# A nanobody against trehalose 6-phosphate phosphatase

The target is a trehalose 6-phosphate phosphatase from Micrococcales, an enzyme that removes a phosphate to release trehalose. The binder is a 121-residue nanobody. All structures and binding outcomes here are computed, not measured.

Target sequence: MALPASLTAALEELARRPSVLVASDFDGVLAPFVQDPMDAKPLEGTIDDLAALAALPRTHAAVVSGRDLDVLTELTGLEDGSPVTRIGSHGAQSSHDDADDLGEEQQQLLERLTGDLHDVVEAHPGVRLEHKPAATVLHTRGQEEHVAEAAVRSALEVAQRHTGVKVLQGKNVVEMSVVTADKGTALKALQEKVGADAALYIGDDVTDEHAFEVMAEPDVSVKVGEGETAARFRVDSGEQVAEALRLLVRLRREATAS

Starting nanobody: QVQLVESGGGLVQAGGSLRLSCAASGFTDRIVYMYWYRQAPGKEREWVAAINVSSGSTRYADSVKGRFTISRDNAKNTVYLQMNSLKPEDTAVYYCNVAAADRGGWLDFYWGQGTQVTVSA

The predicted pose of the binder on its target:
Amino acid sequence: MALPASLTAALEELARRPSVLVASDFDGVLAPFVQDPMDAKPLEGTIDDLAALAALPRTHAAVVSGRDLDVLTELTGLEDGSPVTRIGSHGAQSSHDDADDLGEEQQQLLERLTGDLHDVVEAHPGVRLEHKPAATVLHTRGQEEHVAEAAVRSALEVAQRHTGVKVLQGKNVVEMSVVTADKGTALKALQEKVGADAALYIGDDVTDEHAFEVMAEPDVSVKVGEGETAARFRVDSGEQVAEALRLLVRLRREATAS
Amino acid sequence: QVQLVESGGGLVQAGGSLRLSCAASGFTDRIVYMYWYRQAPGKEREWVAAINVSSGSTRYADSVKGRFTISRDNAKNTVYLQMNSLKPEDTAVYYCNVAAADRGGWLDFYWGQGTQVTVSA
């Protein structure tokens, strides 16, 4: 279970940087995949080590996930008082951001989008809207297929009329967001916000490749598992991730002890 | 780079036919929907037809039902609009639009430059 020597050396160098951001995906990285997604549990010590890192001088930590922010909070146990930043919905939600972070143009866009979507709801009784701080969600559950399909089509047409709207289409839902985010943009935004000189990012899937693609030396990017990757380094398992985080805690404590 | 290239527009007499094509290239995201829209002079852009890539399901605006047919060639990522029994009211710039899903399921919409269709009386 030894880390690759090249990764160990890169973590040593990272730990000596003036200001460091440590960020990681949750599923498949900090927590093993399980059959019921709500049963996912972080590997022992990983969340505690992120919190320990975030408590050190000039050291910041985050969990970056595709899961909704409320679900991510529940599964990690990281509450609003935690120094570890939670970023959900592939970067569209952040525990350090709120509705006040929307610019005036985005707020006006959300209002116009929502107003146009009321026309869709009026045309399709039984379809309803859910309002989120940066998005409006169309729900079609319980409707006949042709009604749901027409409502979804109308909602997509509404979204197409508005520059800057991203759409997530799921089963019986269409979420329309006024923020553009992926894990790469979320990572860079956080790094800039906290003033980190270098970042570690650990991920295992294609959404994490968005983060790897915006990272460069002296950043440390780590892919968990097999597959083609833009990451500089690779580990085989979540256990090696836990080892890497534990090592980084020790190294960063030493580097920041003054 | 993502590109949408329309072709097949032109001048035709009323009652005639045209076939528009839109070739989609450079997409790394999964194409989910392909559409045709049109914009007549002095009018707002309007939806004409749609195809769901996975199901093959098609839909049409009432003004074109029975006259226009949307279809696609999966091997070439090309969508077509067969326009029959054309009327002067069909005169417009016709736009291809593609909805593609990123790895998180979020849709982005891409527009072509348009192709002119003119139907003379």

The site on the target includes a helix running through E145–Q160, a strand at K166–Q169, and neighbouring helix and loop residues around D182, H210 and E228. Numbering is sequential along each chain and follows no antibody scheme. Each variant is made from, and compared with, the incumbent, the best design so far. The starting nanobody has no reliably modelled pose.

## CDR3 at the target strand

Is predicted binding better after D108S? Yes, far better, and the variant becomes the incumbent. The nanobody now settles into a pose, with S108 in CDR3 only grazing the target's K166. So slight a contact does not explain the gain. Removing a negative charge may suit this acid-rich site, or serine may favor a useful loop shape.

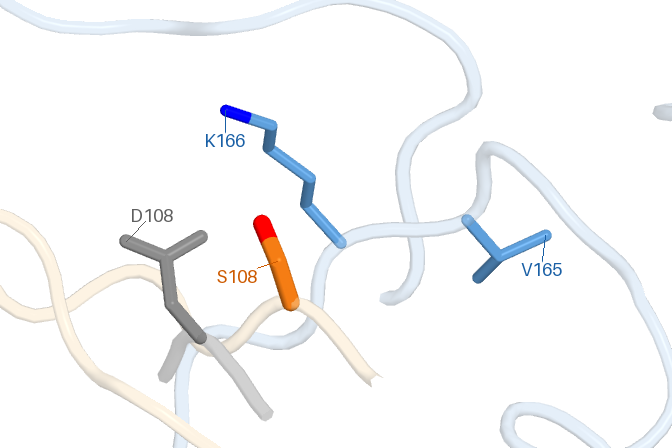
D108S beside target V165 and K166, with the old side chain gray, the new one orange and target residues blue. Throughout, dashed lines are the polar contacts of just the one model drawn; only those that persist from model to model count as bonds in the text.

Is W106Y likely to strengthen binding? No, it is predicted to weaken it, so W106 stays. This CDR3 tryptophan lies against the target's K166, V167, L168, E175, S177 and A181, and hydrogen-bonds to the A181 backbone. Tyrosine keeps only K166 and L168, suggesting that its smaller ring cannot cover the same surface.

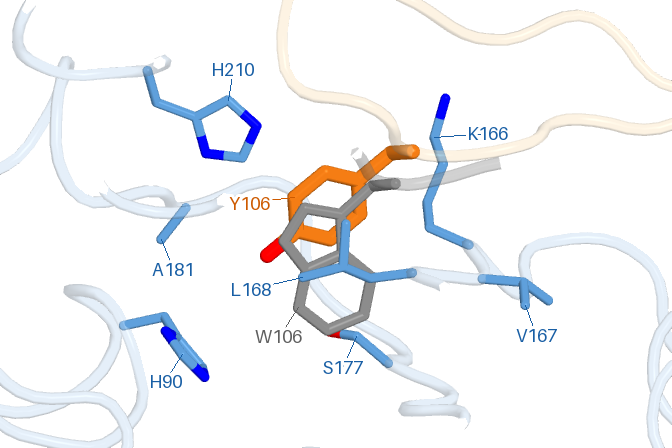
W106Y with target K166, V167, L168, S177 and A181.

## CDR2 at the target helix

Is R59M expected to increase affinity for the target? Yes, a large increase is expected, and this is the new incumbent. In CDR2, R59 presses against the target's R153, putting two positive charges together. Methionine rests on E149, A150 and R153, probably keeping the packing without the repulsion.

The pose also shifts. The binder's Y33 gains packing on target V152, L156 and Q169, while binder Y37 loses target Q160 and binder W106 loses target E175.

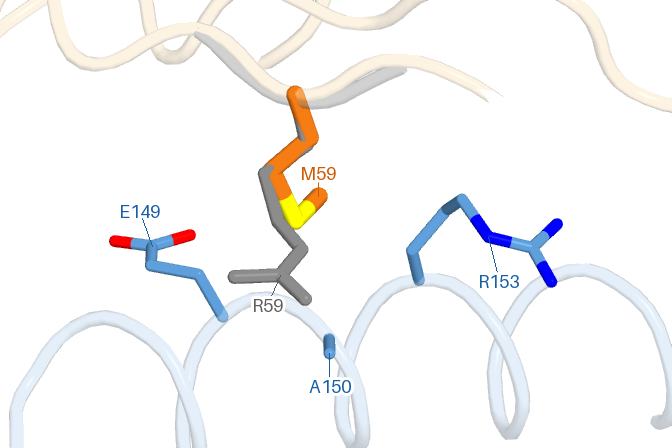
R59M with target E149, A150 and R153, the old binder overlaid on the new pose.

Does S57R enhance predicted binding? No, it is about the same, and S57 stays. The CDR2 serine hardly reaches the target's E145, whereas arginine packs and forms salt bridges with both E145 and E149. Exposed salt bridges often repay little more than the cost of shedding water, which may apply here. The binder's D102 also comes near the like-charged target E213.

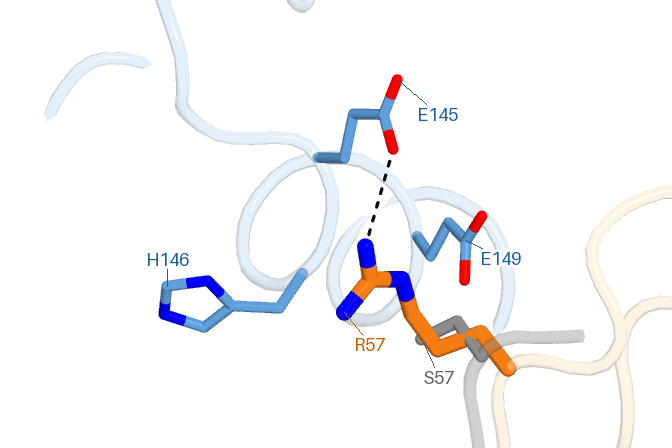
S57R with target E145, H146 and E149.

## CDR1 and CDR3 across the site

Is modelled binding better after Y35F/G104P? It is essentially unchanged, and neither mutation is kept. In CDR1, phenylalanine lies on the target's R153 as tyrosine does, so that contact needs no hydroxyl. In CDR3, proline replaces glycine's faint contacts with packing on target E209 and E213 and a backbone hydrogen bond to H210. Binder R103 gains a salt bridge to target D182 but stops packing on E209, and binder Y33 leaves target V152. Gains and losses may cancel.

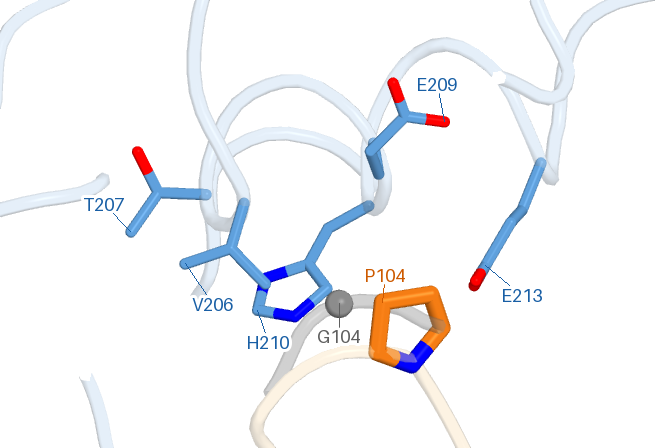
G104P with target E209, H210 and E213.

Is R103K likely to strengthen binding? No, it is predicted to be neutral, so R103 stays. The CDR3 arginine packs on the target's E209 and forms a salt bridge with E213, while lysine lies against E228 instead. That particular salt bridge appears dispensable, perhaps because either positive side chain suits this acidic patch.

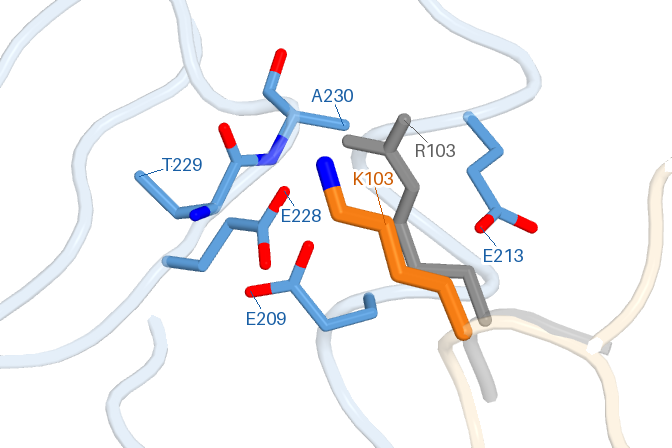
R103K with target E209, E213 and E228.

Is Y35Q/F109L expected to increase affinity? No, a large decrease is expected, and the incumbent stands. Glutamine at 35 only brushes the target's R153. In CDR3, F109 spans target L156, Q160 and V167, but leucine reaches just Q160. Binder N97 also loses its hydrogen bond to Q160, and new hydrogen bonds elsewhere do not compensate. Losing either ring's packing could account for the decline.

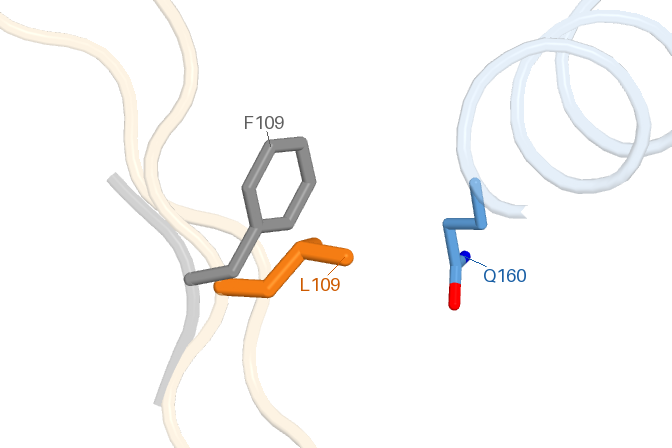
F109L with target Q160, the old binder overlaid on the new pose.

Does V32L/Y33N enhance predicted binding? No, it greatly reduces it, and both CDR1 mutations are dropped. No reliable pose remains. In the incumbent, V32 just grazes the target's Q169, while Y33 covers V152, L156 and Q169 and hydrogen-bonds to Q169. Asparagine may be too short to bridge helix and strand, or leucine may disturb the loop.

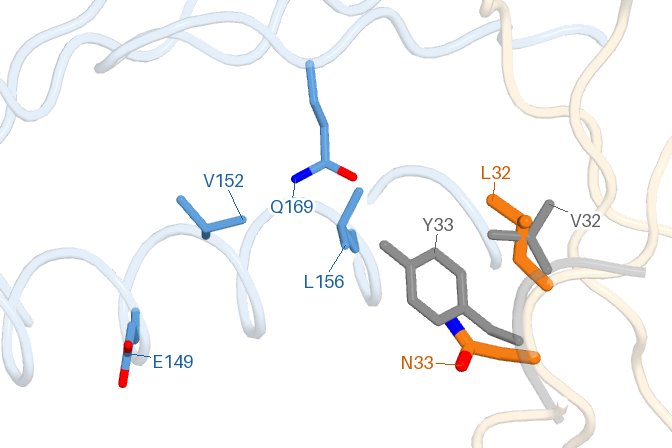
V32L/Y33N with target E149, V152, L156 and Q169.

## Along the helix and strand

Is predicted binding better after M59D/G105I? No, it is worse, and neither is kept. Aspartate gives up methionine's contacts with target E149, A150 and R153 and finds no steady partner, perhaps being too short and repelled by E149. In CDR3, isoleucine keeps glycine's backbone hydrogen bond to target Q169 and adds packing on H90 and L168. The loss at 59 is the more obvious suspect, though the two effects are not separated.

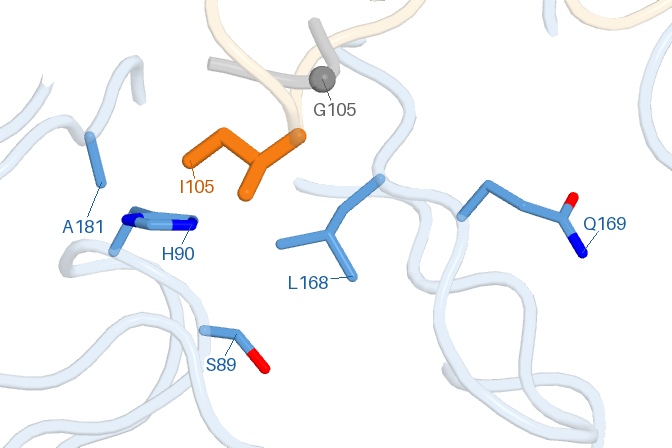
G105I with target H90, L168 and Q169.

Is D102S/F109H likely to strengthen binding? No, it is predicted to weaken it sharply, with no dependable pose, so the incumbent stays. Both positions are in CDR3. D102 has only a glancing contact with the target's H210, whereas F109 covers L156, Q160 and V167. A smaller, more polar histidine plausibly suits that largely hydrophobic patch poorly, but this pair alone cannot assign the cause.

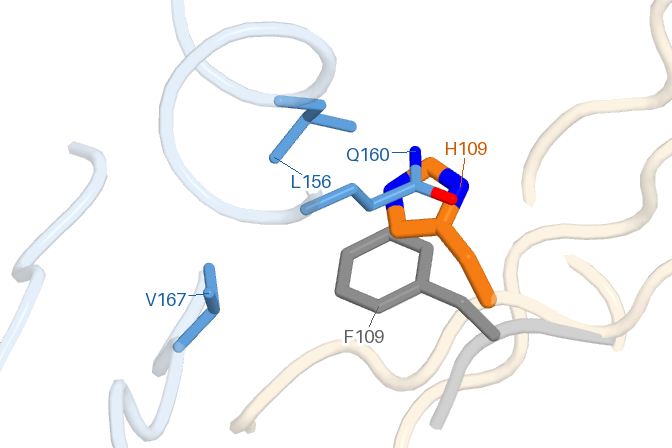
F109H with target L156, Q160 and V167, the variant overlaid on the earlier design's pose.

Is L107T expected to increase affinity? No, a large decrease is expected, and L107 stays. This CDR3 leucine nestles against the target's L156, V167 and Q169, and its backbone hydrogen-bonds to that of V167. With threonine, no reliable pose emerges. A shorter, more polar side chain probably leaves the hydrophobic space between helix and strand unfilled.

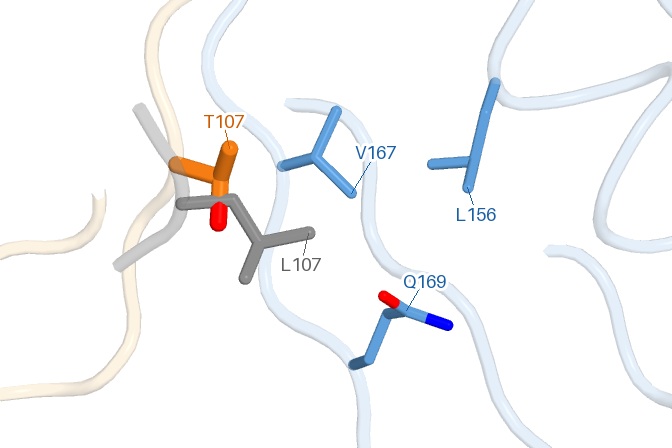
L107T with target L156, V167 and Q169.

Does F109P enhance predicted binding? No, it greatly reduces it, again leaving no trustworthy pose, so F109 stays. Proline lacks the ring that covers target L156, Q160 and V167, and it also constrains the backbone. This single mutation shows that position 109 is sensitive, in line with the leucine and histidine variants.

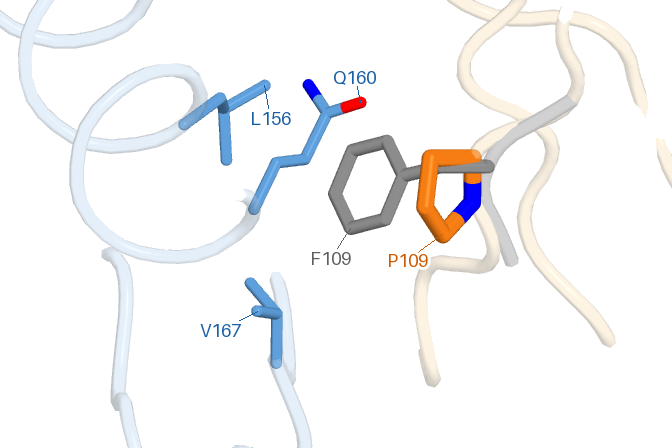
F109P with target L156, Q160 and V167, the variant overlaid on the earlier design's pose.

## CDR2 around the target's E149

Is modelled binding better after S57Y/D102S? Yes, it is better, and both mutations enter the incumbent. Where serine scarcely meets the target's E145, tyrosine lies across E145, H146 and E149. S102, like aspartate, only skims target H210. Binder Y37 gains a hydrogen bond to target E157, while binder R103 loses its salt bridge to E213.

The ring's broad packing may achieve what arginine at 57 does not, but removing the charge at 102 could also help. Since D102S is tolerated here, F109H looks the likelier cause of the earlier loss of pose.

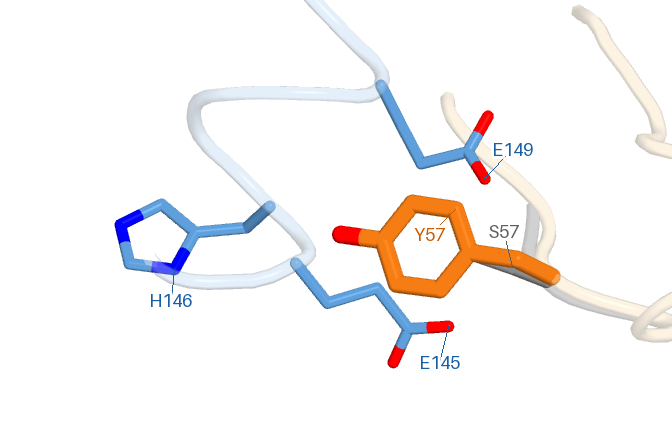
S57Y with target E145, H146 and E149.

Is N52Y/M59I likely to strengthen binding? No, it is predicted to weaken it greatly, and neither is kept. In CDR2, N52 packs on and hydrogen-bonds to the target's E149. Tyrosine still packs there but bonds to the E149 backbone. Isoleucine at 59 keeps target A150 and R153 but loses E149, and binder Y37 loses target E157. These modest changes do not fully explain so large a drop, though a bulky ring or a branched side chain could unseat CDR2.

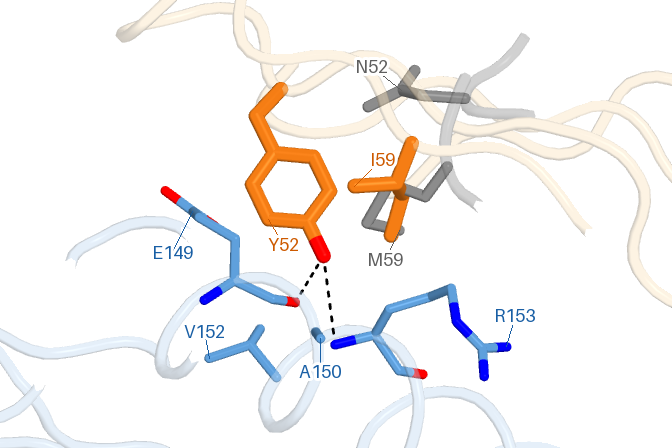
N52Y/M59I with target E149, A150, V152 and R153.

## CDR1 and CDR3 at the helix, strand and loops

Is Y33R/L107N expected to increase affinity? No, a large decrease is expected, with no reliable pose, and the incumbent stands. The binder's Y33 and L107 both rest on target L156 and Q169, so the variant puts two polar side chains against the same leucine. Asparagine at 107 may share threonine's shortcomings, though the pair does not isolate it.

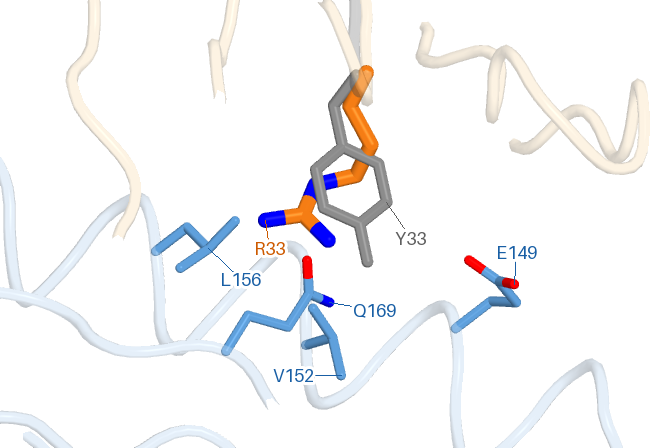
Y33R with target E149, V152, L156 and Q169, the variant overlaid on the earlier design's pose.

Does Y33R alone enhance predicted binding? No, it is about the same, and Y33 stays. Arginine keeps the packing on target V152 and the hydrogen bond to Q169. It gives up packing on L156 and Q169 but adds a salt bridge to E149. Position 33 therefore seems to need reach more than a ring, and L107N is the likely cause of the preceding decline.

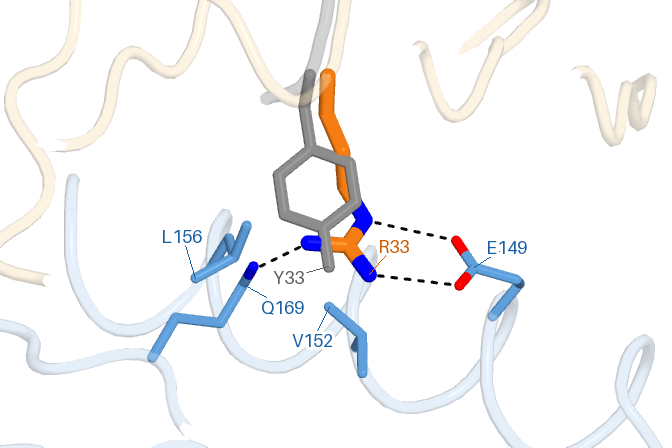
Y33R with target E149, V152, L156 and Q169.

Is predicted binding better after Y35R/R103S? No, it is worse, and neither is kept. In the incumbent, Y35 lies on the target's R153, while R103 packs on T229, forms a salt bridge with E209 and hydrogen-bonds to the E228 backbone. The variant shifts pose. R35 pairs with target E111, close to the like-charged R112, and S103 only grazes target M38 and V71. Repulsion from R153, loss of the positive charge at 103, or both may displace the nanobody.

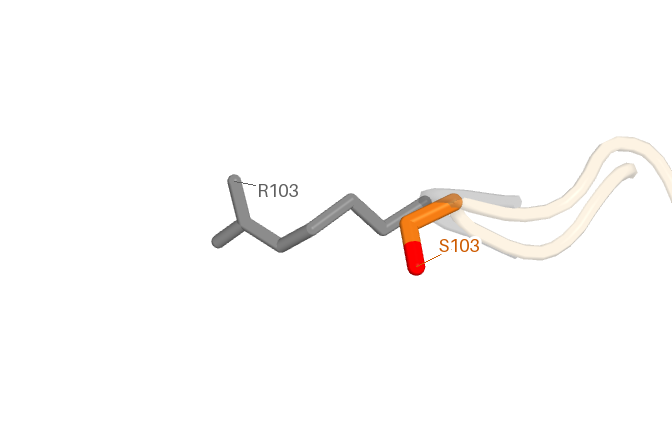
R103S, with the old binder overlaid on the new pose and no target residue near enough to be drawn.

## What this target wants from a binder

The best design overall carries S57Y/R59M/D102S/D108S. It has a confidently modelled interface and is predicted to bind far better than the starting nanobody.

Final nanobody: QVQLVESGGGLVQAGGSLRLSCAASGFTDRIVYMYWYRQAPGKEREWVAAINVSSGYTMYADSVKGRFTISRDNAKNTVYLQMNSLKPEDTAVYYCNVAAASRGGWLSFYWGQGTQVTVSA

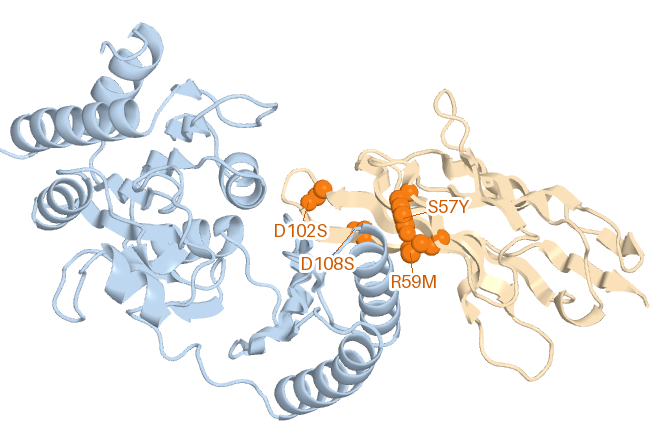
The whole final complex, with the target pale blue, the binder pale orange and side chains that differ from the start as orange spheres.

The predictions favor large hydrophobic side chains in CDR3. The binder's W106 covers the target strand and reaches D182 and H210, while its L107 and F109 pack on target L156 and V167. Backbone hydrogen bonds from binder G105 and L107 hold the loop to the strand. Every smaller or more polar replacement tried at 106, 107 or 109 belongs to a variant with weaker predicted binding.

Against the target helix, the predictions favor a flexible, uncharged methionine at binder position 59 and an aromatic ring at 35, both on target R153. Position 33 accepts a long side chain, tyrosine or arginine, that reaches target Q169. The binder's N52 and Y57 meet target E149, though the benefit of Y57 is seen only alongside D102S. Binder W47 and Y37 also contact target R153, and binder N97 and W111 hydrogen-bond to target Q160, but these four positions are untested.

Elsewhere in CDR3, the predictions favor serine over aspartate at 108 and accept either arginine or lysine at 103, beside the target's acidic residues. They argue against placing a positive charge next to target R153, and against giving up hydrophobic packing or counting on extra salt bridges alone to improve binding.